# Side-chain chemistry in a minibinder for a PTS EIIB domain

A protein surface that mixes charged, polar and nonpolar groups poses a double problem: a binder must cover the nonpolar parts while compensating the others for the water they lose. The PTS EIIB type-1 domain-containing protein from Mycoplasmopsis presents such a surface, built from strands and loops, to an 84-residue helical minibinder.

Target sequence: MTTGDKWKIATLTIFTLGFCWVYWSVKNKKVKKLKKGEINKLDSSMDTLELINLLGGKSNISSVSNTISRIKVIINDKSIVQKDKLEQLKYVSGIMISSNNVSLVVGDYAKKLSEELNNEIAK

Starting binder sequence: SEEERIRRKLIGLVKRIASIMKGRHDKEDLESIYNDIMSAIASANIPEMFSIVKYLRFYAIGVIKDEELRAEVLSAIAEFVKSV

The predicted pose of the binder on its target:
């Protein structure tokens, strides 16, 4: 392990640690407020076509399913998924991309969003 | 190796979080995220493993409505971050 690797690990750890405590306190309060406002805003501002485009288009989407809090999109080619833009969506709290799926943390909107995606893909 | 040390600690964190949440959170949702995370850890490099930690933190903040349960999960994540 090189000195550069230790520095990168230390920097990432310090960044996470330093912001974890302060970030948790602020984020907890902000998330509670945003959750209420986010639900109302997402109903009025959702763009299913935008989400499909960021996932690489209808042809890249094999299936969409959900839990009570997350949607899971099975994809063909993860390299055409626009991760940075997906993370910027107001209704997406978190994203994880694996080799064959994209998981989005969307909270209470998970079922509604999954249904809308499936409806649009079926067209 | 350092990567495998962090991987083992991250696997431990995920199992600890699952144990904390068992019986206190929707079973299907917990099993889904557990399986997805464990699969992702298997092939992750160090930056990807810290991205998974970030994902877990956002999940806890955004999904866990019970304040006490959320605090316990976030505390476990903080302890992991201190340990690496």
């Amino acid at each position: 392990m090189t000195t550069g690797d230790k520095w990168k690990i230390a920097t990432l750890t310090i960044f996470t640690l330093g912001f974890c405590w302060v970030y948790w306190s602020v984020k907890n309060k902000k998330v509670k407020k945003l959750k209420k406002g986010e639900i109302n805003k997402l109903d009025s501002s959702m763009d299913t076509l935008e989400l499909i485009n960021l996932l690489g288009g209808k042809s890249n989407i094999s299936s969409v399913s959900n839990t009570i809090s997350r949607i899971k999109v099975i994809i063909n080619d993860k390299s055409i998924v626009q991760k940075d833009k997906l993370e910027q969506l107001k209704y997406v709290s978190g994203i994880m991309i694996s080799s064959n799926n994209v998981s989005l943390v969307v909270g209470d909107y998970a079922k509604k969003l999954s249904e809308e995606l499936n409806n649009e893909i079926a067209k | 190796s350092e990567e495998e040390r962090i991987r083992r600690k991250l696997i431990g964190l995920v199992k600890r979080i699952a144990s904390i949440m068992k019986g206190r959170h929707d079973k299907e949702d917990l099993e889904s995220i557990y399986n997805d995370i464990m699969s992702a850890i298997a092939s992750a490099n160090i930056p990807e493993m810290f991205s998974i930690v970030k994902y877990l933190r956002f999940y806890a903040i955004g999904v866990i409505k019970d304040e006490e349960l959320r605090a316990e999960v976030l505390s476990a994540i903080a302890e992991f971050v201190k340990s690496v």

All structures and binding effects here are computed, not measured. Each design mutates the baseline, meaning the best binder so far, and is compared with it.

## 1. D29T, S32D and F58H

Carrying D29T, S32D and F58H, the modelled complex appears less stable than the starting baseline. Originally, binder D29 hydrogen-bonds to target T67 and S69, S32 to target R70, and F58 rests against target Y23, K27 and S93. The variant cannot be placed reliably, and no single mutation can be blamed.

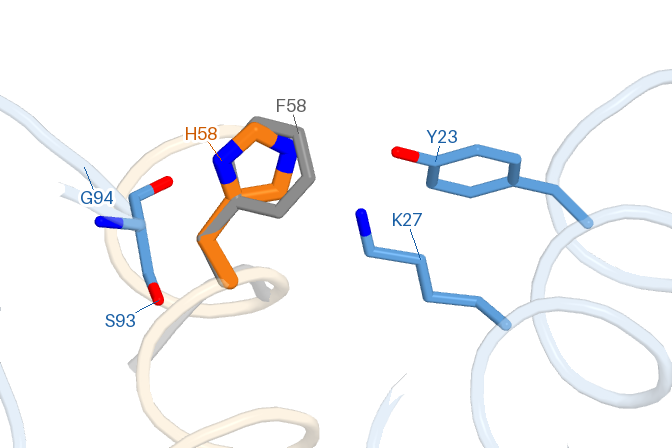
F58H overlaid on the baseline pose, with the old side chain gray, the new one orange and target Y23, K27, S93 and G94 blue. Only one of the repeated predictions is pictured each time, with dashes for its possible hydrogen bonds; some don't hold up in repeat predictions, and the text doesn't count them.

## 2. D36K and A71G

In the computational screen, D36K with A71G is predicted to weaken binding greatly. Binder D36 forms salt bridges with target R70 and K72, whereas A71 has no steady contact. No dependable structure emerges, but repulsion between like charges is a plausible contributor.

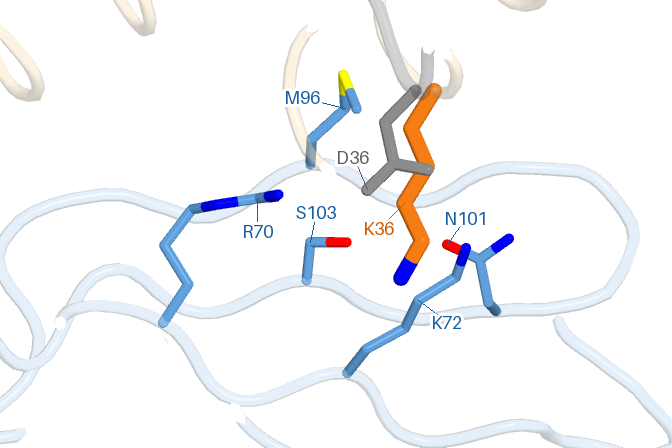
D36K overlaid on the baseline pose, near target R70, K72 and M96.

## 3. Y55M

Set against the baseline, the Y55M variant is expected to bind far more weakly. Binder Y55 covers target G94, I95, M96 and V105 and hydrogen-bonds to target R70. Methionine's placement is uncertain, but it probably cannot replace a flat ring lying across these strands.

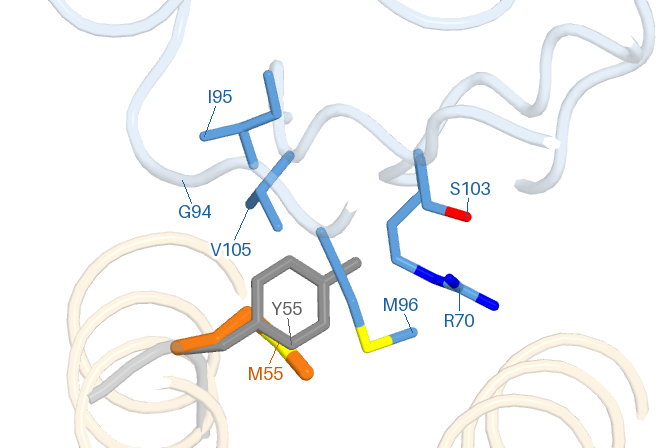
Y55M overlaid on the baseline pose, near target R70, G94, M96 and V105.

## 4. S43E

Following S43E, the target is predicted to be bound about as well as by the baseline. Unlike serine, glutamate reaches target S99 with a hydrogen bond. The binder shifts, bringing its A40 onto target M96 and its I61 off target V31, changes that may cancel. The baseline stands.

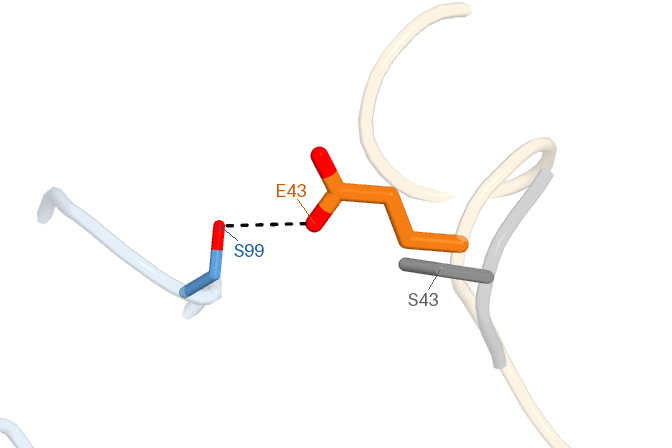
S43E beside target S99.

## 5. V63D and K82A

Under V63D and K82A, the computed interface becomes weaker. Binder V63 sits against target S69, while K82 has no steady partner. Burying a carboxylate in place of valine could be costly, although the new geometry is unresolved and the mutations are not separated.

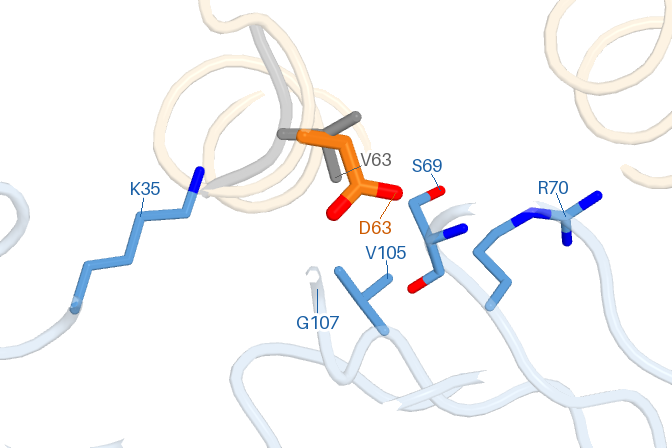
V63D overlaid on the baseline pose, near target S69, R70 and V105.

## 6. I61N

With I61N, the modelled complex appears about as stable as the baseline, which is retained. Isoleucine leans on target V31; asparagine only grazes target K27, and binder F58 loses its contact with that lysine. These contacts seem to contribute little.

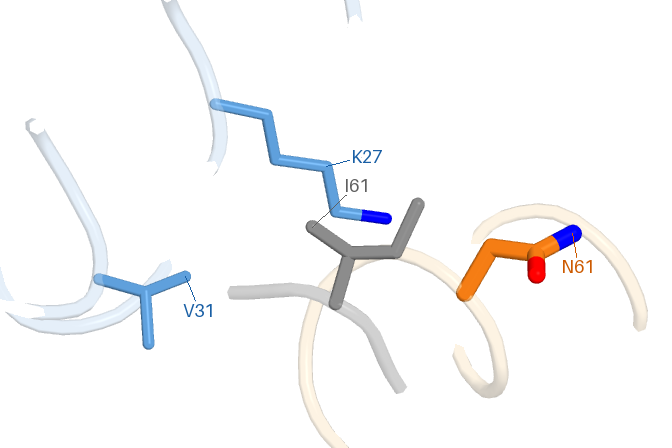
I61N beside target K27 and V31.

## 7. D29E, I33L and K82G

The screen predicts that D29E, I33L and K82G together strengthen binding, and all are carried forward. Longer by a methylene, binder E29 keeps the hydrogen bonds to target T67 and S69, reaches the backbone of target I68 and forms a salt bridge with target R70. Binder L33 lies against that arginine as isoleucine did, and position 82 remains unengaged.

As the binder shifts, its A40, K54 and Y55 gain contacts with target M96, E87 and S103, respectively, while contacts with target K27, V31 and D108 lapse. Glutamate's reach is an attractive explanation, but it is not isolated.

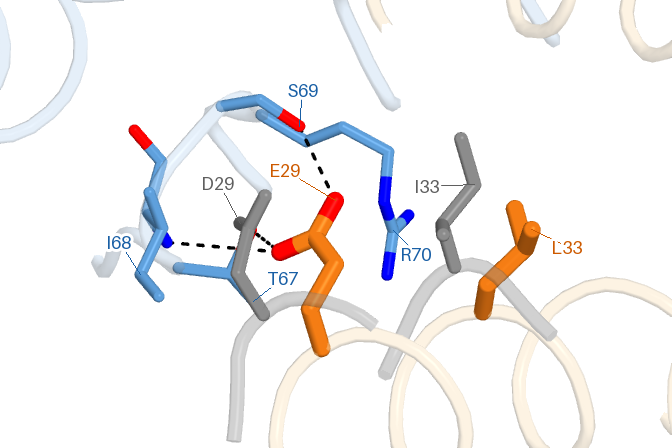
D29E and I33L beside target T67, I68, S69 and R70.

## 8. I37V and S43E

Compared with the baseline, the variant with I37V and S43E is predicted to bind more tightly, and replaces it. Binder V37 preserves the contact with target M96, while E43 meets target S98 and hydrogen-bonds to the side chain and backbone of target S99. The pose moves, breaking binder K54's salt bridge to target E87. Since S43E alone was neutral earlier, the gain may reflect valine, the pairing or the changed background.

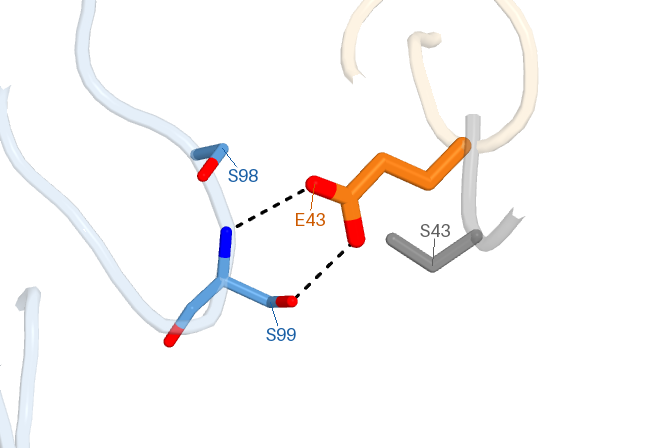
S43E beside target S98 and S99.

## 9. V37K, K54R and E72Y

After V37K, K54R and E72Y, the target is expected to be bound far less well. In the baseline, V37 contacts target M96, K54 only brushes target E87, and E72 lacks a steady partner. A charge beside methionine may be unfavorable, but without a trustworthy pose the cause stays open.

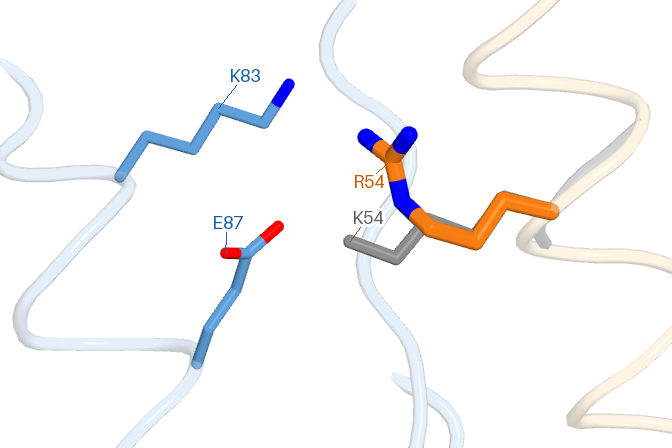
K54R overlaid on the baseline pose, near target K83 and E87.

## 10. E29Q and I61T

Under E29Q and I61T, the predicted interface becomes much weaker. Glutamine can hydrogen-bond but lacks the charge that pairs binder E29 with target R70. Binder I61 merely skims target N28 and K32, so the lost charge is the likelier cause, though the variant has no reliable placement.

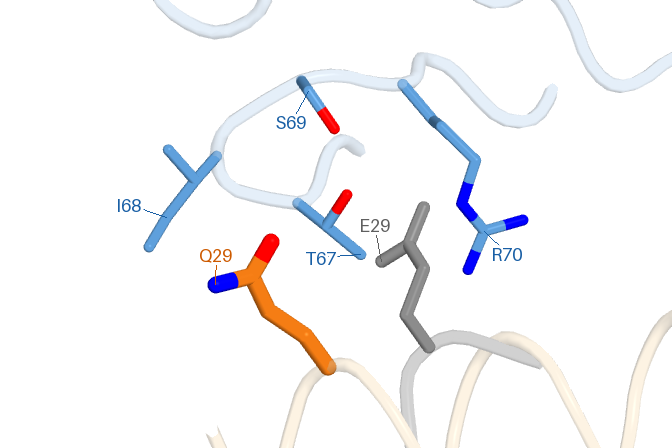
E29Q with target T67, I68, S69 and R70.

## 11. Y55A

Carrying Y55A, the modelled complex appears less stable than the baseline. Of tyrosine's partners, alanine retains only target G94. The binder resettles, its E48 leaving target K78 and its I52 leaving target M96. New contacts, including binder S32 with target K72 and binder L33 with target M96, may partly cushion the ring's loss.

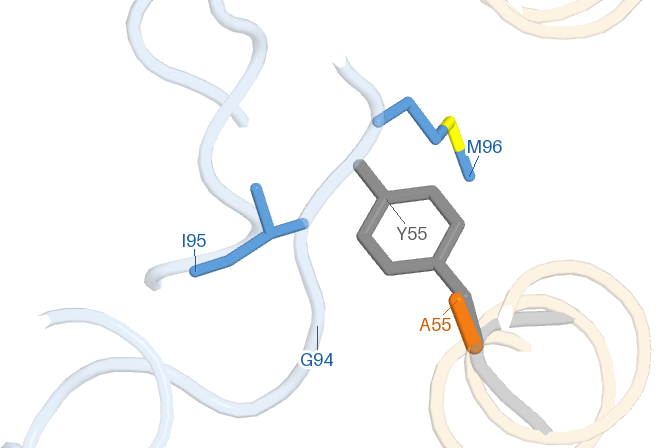
Y55A near target G94, I95 and M96, with the old binder overlaid on the new pose.

## 12. Y59R

In the screen, Y59R is predicted to weaken binding sharply. Binder Y59 lies against target R70 and V105. The new arrangement is uncertain, but arginine would presumably exchange aromatic packing for repulsion from target R70.

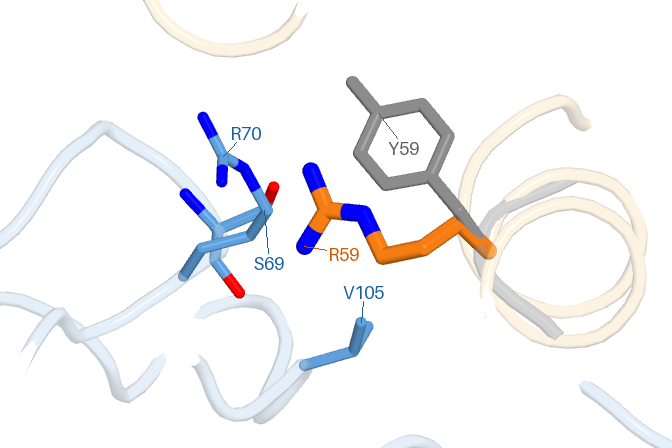
Y59R overlaid on the baseline pose, near target S69, R70 and V105.

## 13. E29A

Relative to the baseline, the E29A variant has far weaker computed binding. Alanine touches target I68 but forfeits the hydrogen bonds to that loop and the salt bridge to target R70. Binder Y59 also slips off target V105. This single mutation supports a central role for the carboxylate.

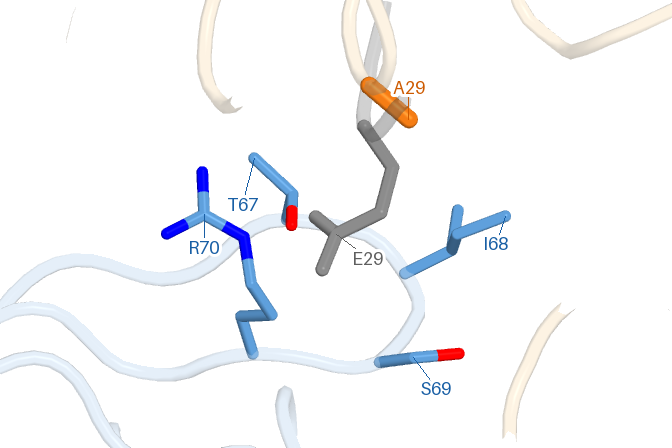
E29A beside target T67, I68, S69 and R70.

## 14. F58G

Following F58G, the target is predicted to be bound far better, and this design becomes the baseline. Phenylalanine rests on target S93 and G94, whereas glycine hydrogen-bonds to target S93 through its own backbone. In the shifted pose, binder K54 regains its salt bridge to target E87, and binder E29 trades its hydrogen bond to target I68 for packing. Removing the ring may let the helix approach more closely.

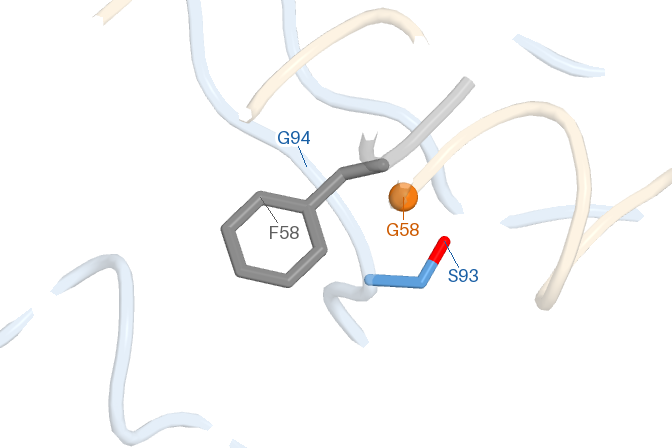
F58G beside target S93 and G94.

## 15. L33Q and Y55M

Under L33Q and Y55M, the modelled interface becomes far weaker. Binder Q33 adds a hydrogen bond to target R70, but M55 fails to reach target S103 and V105. Binder E48, G58 and Y59 also lose their links to target K78, S93 and R70, respectively. This agrees with Y55M alone and leaves glutamine's effect unknown.

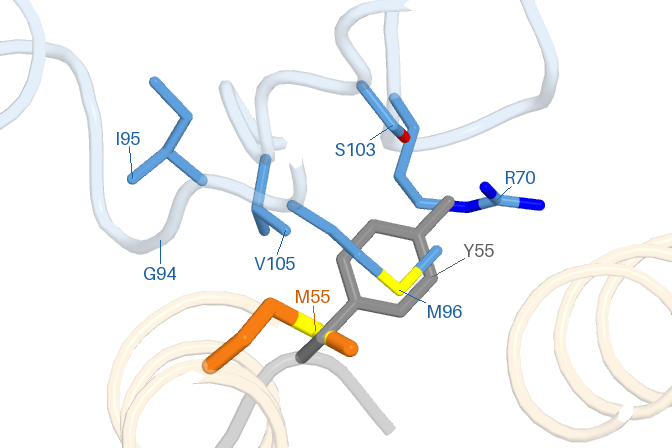
Y55M with target G94, I95, M96, S103 and V105.

## 16. L33R, I61N and R70G

With binder mutations L33R, I61N and R70G, the computed complex appears much less stable than the baseline. Position 33 loses its packing on target R70, perhaps through charge repulsion, while binder positions 61 and 70 have no steady contact before or after. Binder Y55 also leaves target S103, and G58 loses its bond to target S93. Glycine could additionally loosen the binder's fourth helix.

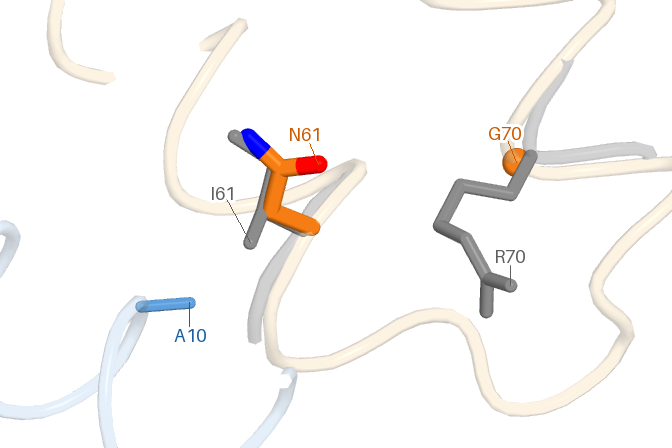
Binder I61N and R70G with target A10, the old binder overlaid on the new pose.

## 17. K9F, V81E and G82A

The screen predicts that K9F, V81E and G82A leave binding essentially unchanged, and they are not kept. None of these positions steadily engages the target in either design. Binder Y55 gains a hydrogen bond to target S103 without evident benefit.

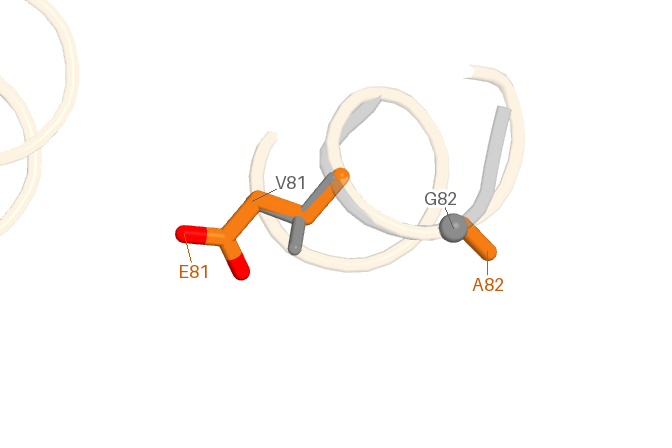
V81E and G82A, with the old binder overlaid on the new pose and no target residue close enough to draw.

## The preferred binder and its chemistry

The best binder overall is design 14, which carries D29E, I33L, I37V, S43E, F58G and K82G and is predicted to bind far better than the start.

Final sequence: SEEERIRRKLIGLVKRIASIMKGRHDKEELESLYNDVMSAIAEANIPEMFSIVKYLRGYAIGVIKDEELRAEVLSAIAEFVGSV

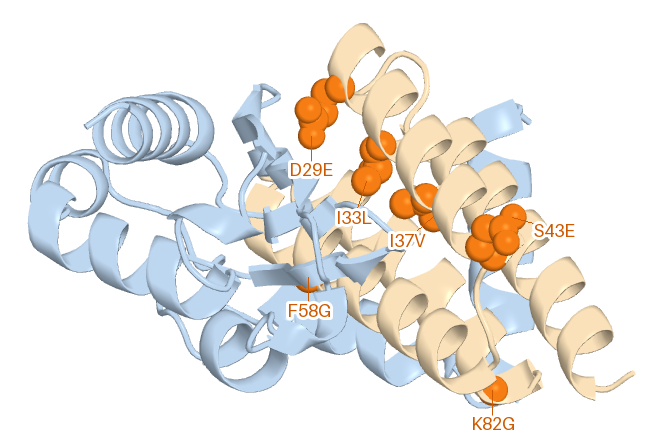
The final complex, with the target pale blue, the binder pale orange and side chains that differ from the start as orange spheres.

The predictions favor a binder that surrounds target R70 with acidic and nonpolar groups. Glutamate at binder position 29 links that arginine to target T67 and S69, and aspartate at 36 pairs with target R70 and K72. Leucine at 33 and tyrosine at 59 supply the packing.

Across the target's strands, they favor tyrosine at binder position 55, a nonpolar residue such as valine at 37 against target M96, and glycine rather than a bulky ring at 58, facing target S93. Binder position 61 appears tolerant, as do 9, 81 and 82. Glutamate at 43 has no isolated benefit, and its contacts do not persist in the final complex.

The clearest changes to avoid are removing the carboxylate at 29, removing the ring at 55 and placing arginine at 59. Positive charge at 33, 36 or 37 and negative charge at 63 also look unfavorable, although that evidence comes only from combined mutations.